# A helical minibinder against pyrroloquinoline quinone biosynthesis protein D

Target, pyrroloquinoline quinone biosynthesis protein D from Hyphomicrobiales: METSAKPRLPRGVKLRHDDVRQRWTLLAPERIFEVDGTAAAVLQLCDGERDLGRIVAELAARYNAPPAMIEKDVVAMLGDLEAKRVLDL

Starting binder, 78 residues: NKSEAEKRELLNKFIKFIDKELGKEGKRLRASLIYFYYLYIDGNEDAEEAKETFLKVAKEYGKKIYKKAVNFIKKLKQ

Modelled complex:
């Protein structure tokens, strides 16, 4: 995955929080995915403006975690979501 | 006029109908229904497009399912 990529949700794909159930759902026109809070935190930064390096740096700072570890997890997650066609790189 | 609880009950009944009538084969219909529903209750500008997608998917299963989908939308908006 290129560090210059600027991940974004495709048109029609929406991240929704259900405050009553404390659940995150990734909504697509014909597919629904439940995602955990960690995935939701990553996806909230996938705005088509932040590149991978910036996303990793912001998450590493937020969670006080090594950037290399964060990068590994983020790259794997974004790759999986792209393969499912619910994320654009 | 309908409360959110009443709207949710309509949704849950239709999900139950889909699961019973179609099982695993109804997965796309179930997802398109839920997508439309949440966009509708949230007032999202894409709700009309989501409705069209839901009806298109429902039509693939035949007249019975399509009529049920149309009736669901009518009841939801009453």

The site on the target combines strand residues K14, R16, D18, L27, A28, R31 and I32 with loop residues R11, G12, R21, P29 and E30. The binder meets it mainly through helices 2 and 3. Every structure and effect described here comes from prediction, with no binding measured. Each variant is built on and compared with the current lead, initially the starting binder.

## Helix 2 and the target's P29–I32 stretch

A31V/D42Y changes two binder positions: A31, which rests against target E30 and R31, and D42, which forms a salt bridge with target R16. The variant ranks far worse. It has no reliable docked pose, so its contacts cannot be read. Valine may crowd a tight spot and tyrosine gives up a charge pair, but the two effects cannot be separated.

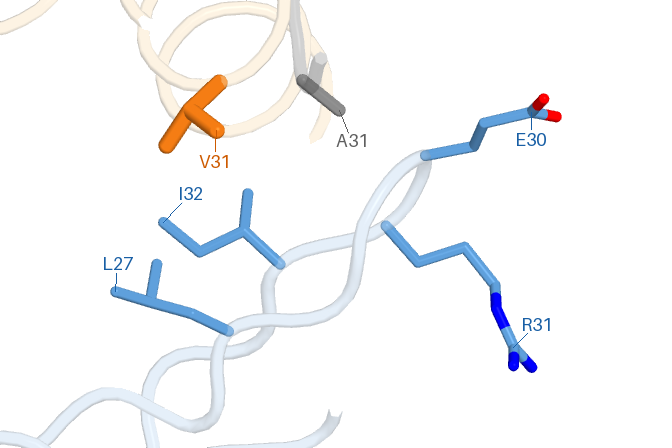
A31V beside target L27, E30, R31 and I32, with the old side chain in gray, the new one in orange and target residues in blue. The close-ups each come from a single predicted structure, whose polar contacts are dashed; only those that persist from model to model count as bonds in the text.

R28Y replaces the binder arginine that pairs with target E30. In silico, it underperforms badly, and the model cannot place it with confidence. Tyrosine has no positive charge to offer the glutamate, which is a likely cause.

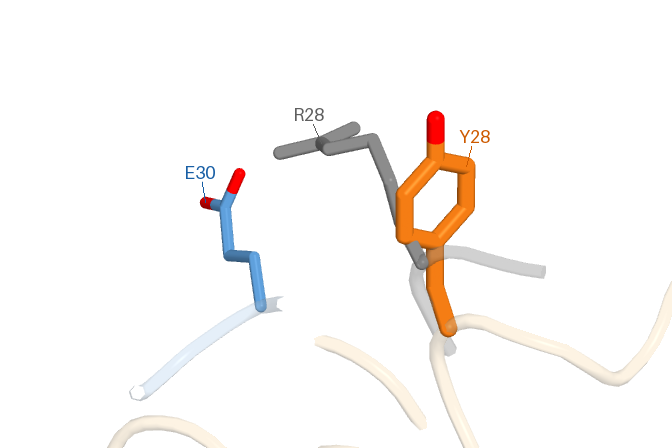
R28Y with target E30.

Binder S32 only grazes target P29 and E30, and S32F puts a large aromatic ring there. The modelled interface deteriorates sharply. The ring does pack against both residues, and binder D42 gains packing on target R16. However, binder A31 loses target R31, while binder T53 and V57 both lose target E30. The added bulk seems to disturb the surrounding fit.

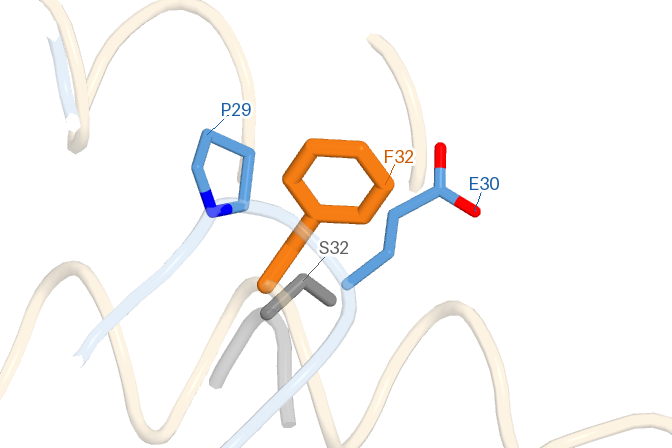
S32F with target P29 and E30.

A31L enlarges, this time on its own, the binder alanine lying against target E30 and R31. It ranks much worse, with no dependable pose. A space that suits a methyl group probably cannot hold leucine.

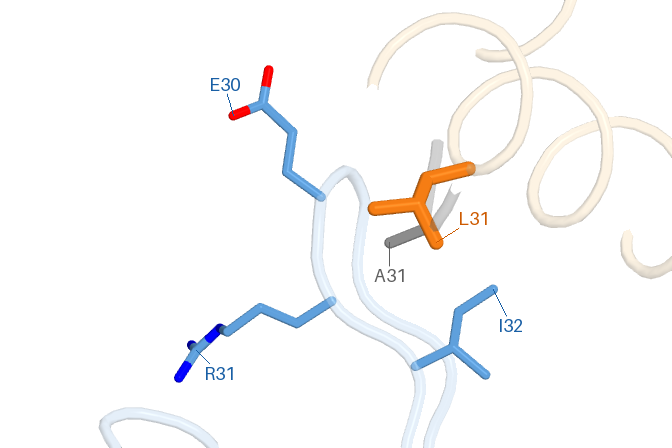
A31L with target E30, R31 and I32.

## Helices 1 and 4

N12D/I65N alters binder N12 in helix 1 and I65 in helix 4, neither of which keeps a consistent contact with the target. This variant outperforms the starting binder in silico and becomes the current lead. The new residues make no stable target contacts either, so the interface does not explain the gain. An effect on the binder's fold or overall charge is possible, and neither mutation can be credited alone.

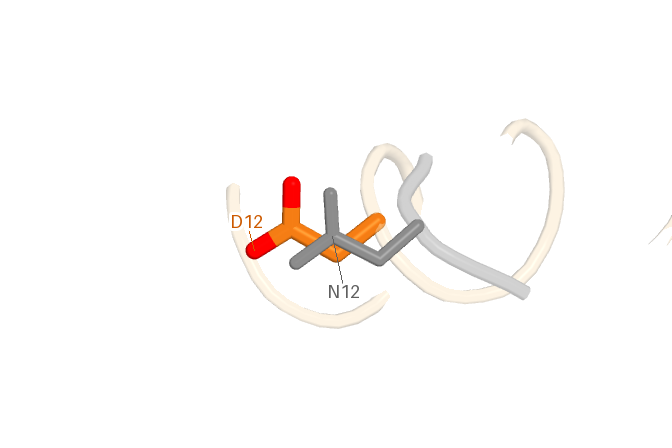
N12D, with no target residue near enough to be drawn.

## Helix 2 along the strands and loops

S32N/Y35R changes the lightly touching binder S32 together with Y35, which hydrogen-bonds to the backbone of target G12 and packs against target G12, L27, A28 and P29. The result ranks far worse than the current lead. No convincing pose emerges. A flexible, charged arginine is a poor substitute for a ring on this largely nonpolar patch, though the asparagine may also contribute.

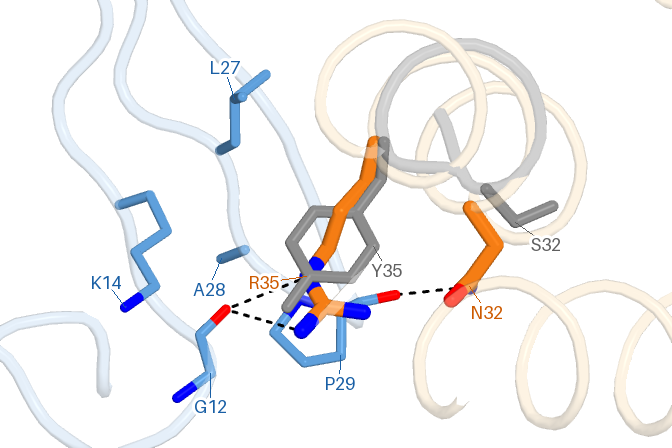
Y35R and S32N with target G12, K14, L27, A28 and P29.

A31G/S32R removes the binder methyl group that meets target E30 and R31, and lengthens the neighbouring serine at the edge of target P29 and E30. The variant underperforms heavily in silico and lacks a trustworthy pose. Arginine might in principle pair with E30, but its bulk, the loss of the methyl group, or both may outweigh that.

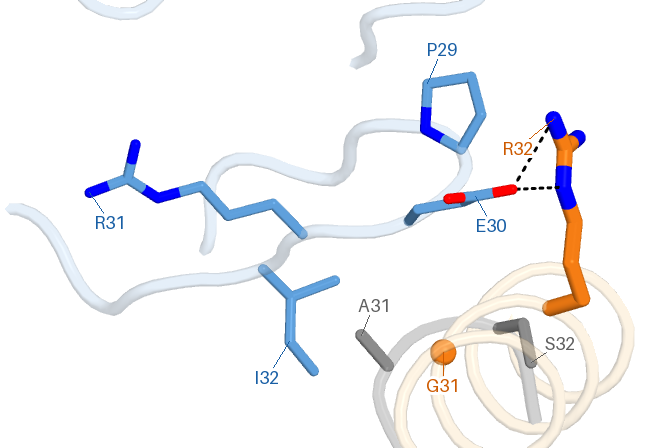
A31G and S32R with target P29, E30, R31 and I32.

With R28H, a shorter and mostly neutral side chain replaces the binder's salt-bridge partner for target E30. The modelled interface deteriorates greatly. Histidine hardly reaches E30, and binder T53 also loses its packing on that glutamate. As with tyrosine, the missing charge pair is a plausible reason.

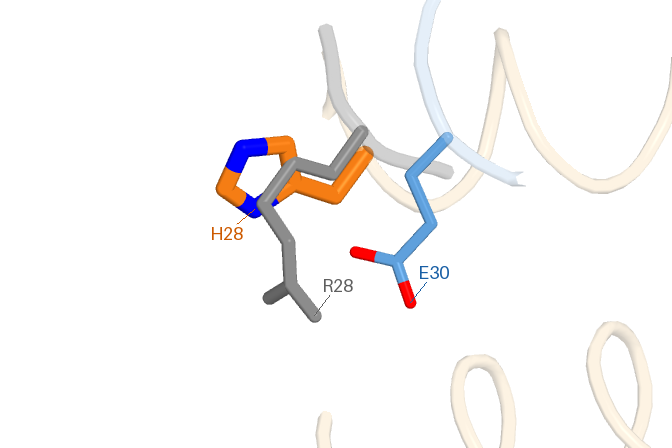
R28H with target E30.

R28K/A31G keeps a positive charge at the binder position that pairs with target E30, while trimming the alanine against target E30 and R31. It ranks far worse, and its placement is uncertain. Because the glycine comes with it, this variant does not show whether lysine can stand in for arginine.

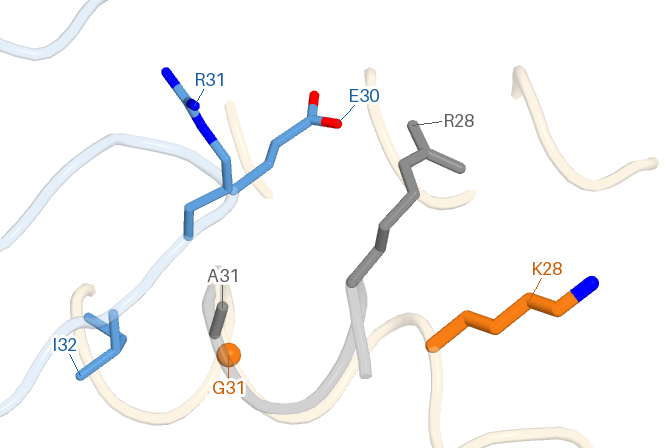
A31G and R28K, laid onto the earlier design's pose, with target E30, R31 and I32.

A31G alone tests the binder methyl group that touches target E30 and R31. Here too the variant underperforms by a wide margin in silico, without a reliable pose. Glycine removes packing and tends to destabilize helices, and it could by itself account for both double mutants that contain it. Taken with leucine, this suggests a close size requirement at position 31.

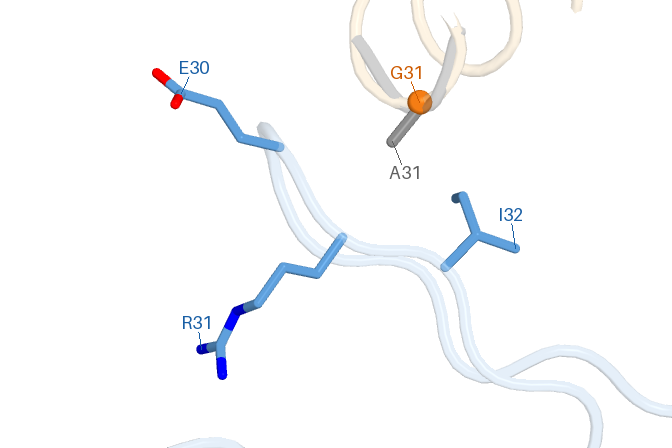
A31G, laid onto the earlier design's pose, with target E30, R31 and I32.

Y38L/L39F exchanges aromatic and aliphatic character at adjacent binder positions, where Y38 lies against target R16 and L27 and L39 against target K14. The modelled interface deteriorates markedly. L38 keeps R16 but loses L27, while F39 still packs on K14. Binder A31 gains contact with target I32, and binder D46 loses its salt bridge to K14. Leucine may be too short to span the strand surface, or phenylalanine may displace the lysine.

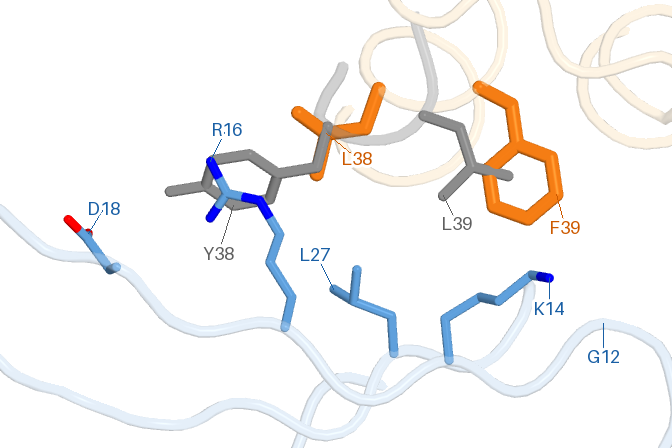
Y38L and L39F with target G12, K14, R16, D18 and L27.

R28S puts a small polar residue in place of the binder arginine bridging to target E30. This ranks much worse. Serine makes only marginal contact with E30, and binder L39 comes away from target K14. Tyrosine, histidine and serine differ widely in size, so the likeliest common cause is the loss of a long, positively charged side chain.

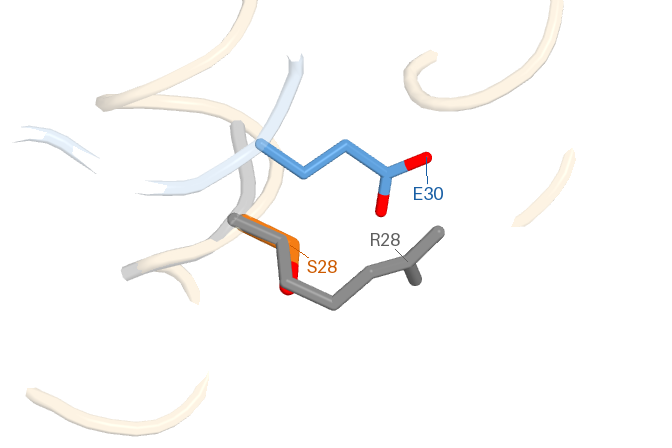
R28S with target E30.

## Around the loop and helix 3

S32Q/N44P pairs a change at binder S32, which skims target P29 and E30, with one at binder loop residue N44, which just brushes target K14. In silico the variant underperforms severely, and no pose is well supported. Glutamine may crowd position 32, as phenylalanine appears to, or proline may distort the loop.

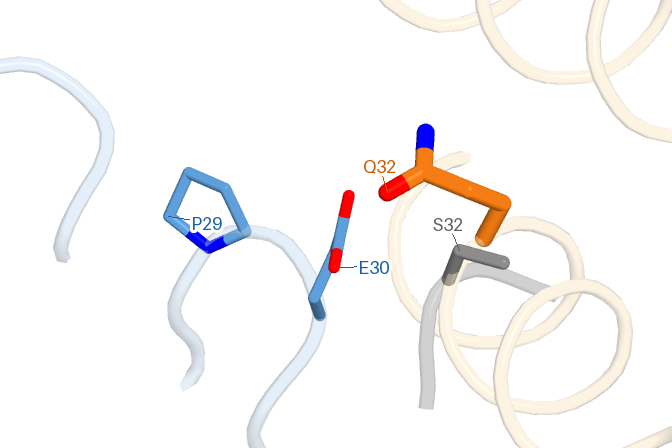
S32Q with target P29 and E30.

D46E/E49Q modifies two acids on binder helix 3: D46 forms salt bridges with target R11 and K14, and E49 with R11. The modelled interface deteriorates substantially. E46 retains only K14, Q49 has no lasting target contact, and binder L39 loses its packing on K14. Target R11 is left without either acidic partner, which probably matters, although the share of each mutation is unknown.

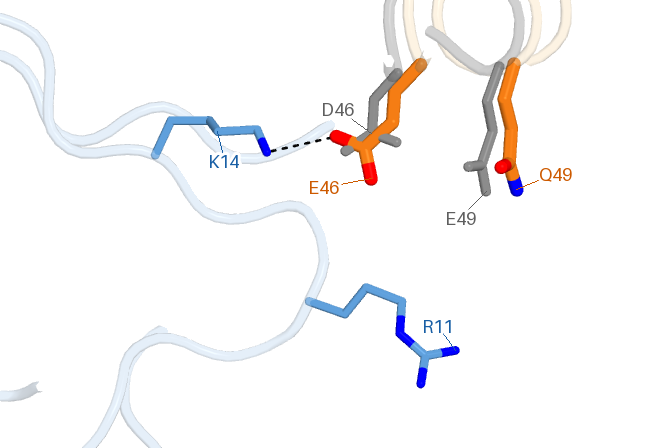
D46E and E49Q with target R11 and K14.

N44D gives a negative charge to the binder loop residue that lightly touches target K14. It ranks better and becomes the current lead, with N12D/I65N retained. D44 both packs against K14 and forms a salt bridge with it. Aspartate is nearly the same shape as asparagine, so it likely adds the charge pair with little disturbance to the loop.

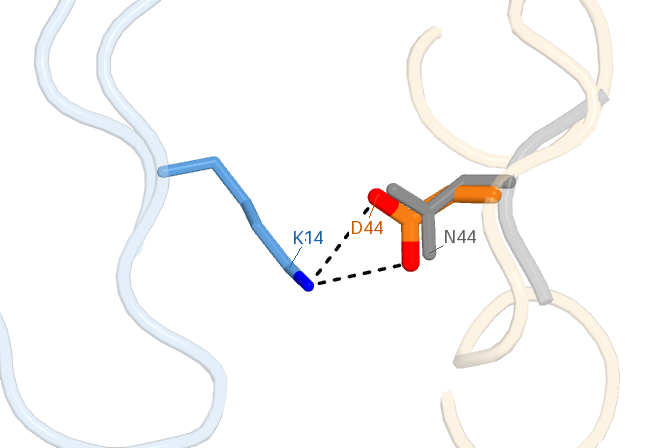
N44D with target K14.

## Helix 1 and target R21

R8Y replaces a binder arginine that sits close to the like charge of target R21. The variant ranks about level with the current lead and is not carried forward. Tyrosine hydrogen-bonds to R21 and packs against it, yet these contacts bring no clear gain, perhaps because this edge of the site contributes little.

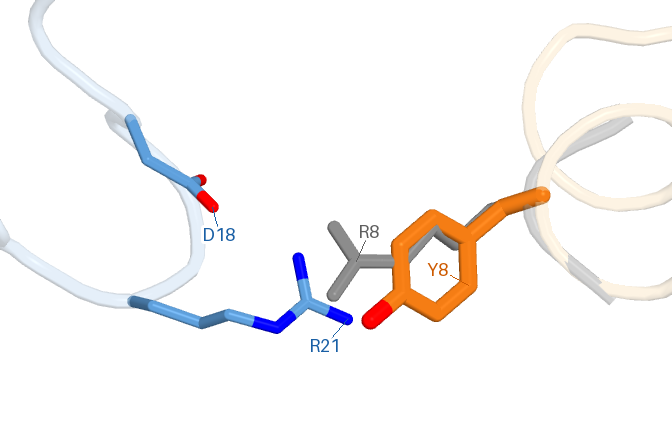
R8Y with target D18 and R21.

## The resulting design

The best design carries N12D/N44D/I65N. It ranks far better than the starting binder, and its interface is predicted with confidence.

Final binder: NKSEAEKRELLDKFIKFIDKELGKEGKRLRASLIYFYYLYIDGDEDAEEAKETFLKVAKEYGKKNYKKAVNFIKKLKQ

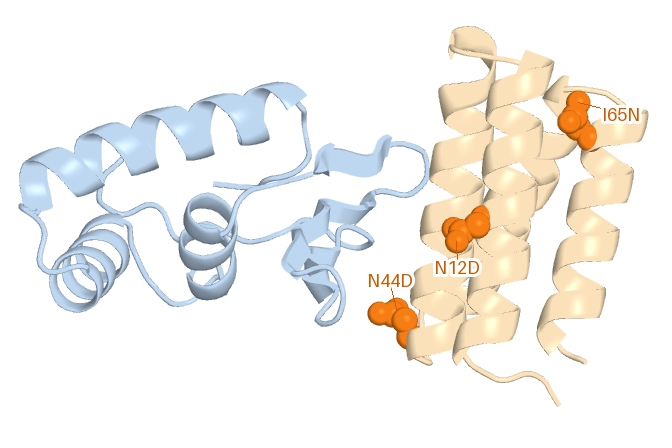
The whole final complex, with the target in pale blue, the binder in pale orange and the side chains that differ from the start as orange spheres.

## What the predictions favor

The predictions favor a closely fitted helix 2 flanked by complementary charges. At one end, binder position 28 wants arginine to pair with target E30, with binder T53 and V57 packing on the same glutamate. Position 31 prefers alanine over both glycine and leucine. Position 32 is best left as serine, although only phenylalanine is tested there alone.

In the middle, binder Y35 covers target G12 and L27–P29, Y38 spans target R16 and L27, L39 meets target K14, and I34 meets target I32. These aromatic and aliphatic side chains are worth keeping, with the caution that Y35, Y38 and L39 are changed only in double mutants and I34 is untested.

The target's basic patch favors acids on the binder: D42 for R16, D44 and D46 for K14, and D46 and E49 for R11. The evidence is most direct for D44. Away from the interface, the predictions support keeping D12 and N65 as a pair.

Avoid adding bulk at binder positions 31 and 32, placing glycine at 31, or stripping target E30 or R11 of their charged partners. Extra contacts alone, as with F32 or Y8, do not mean stronger predicted binding.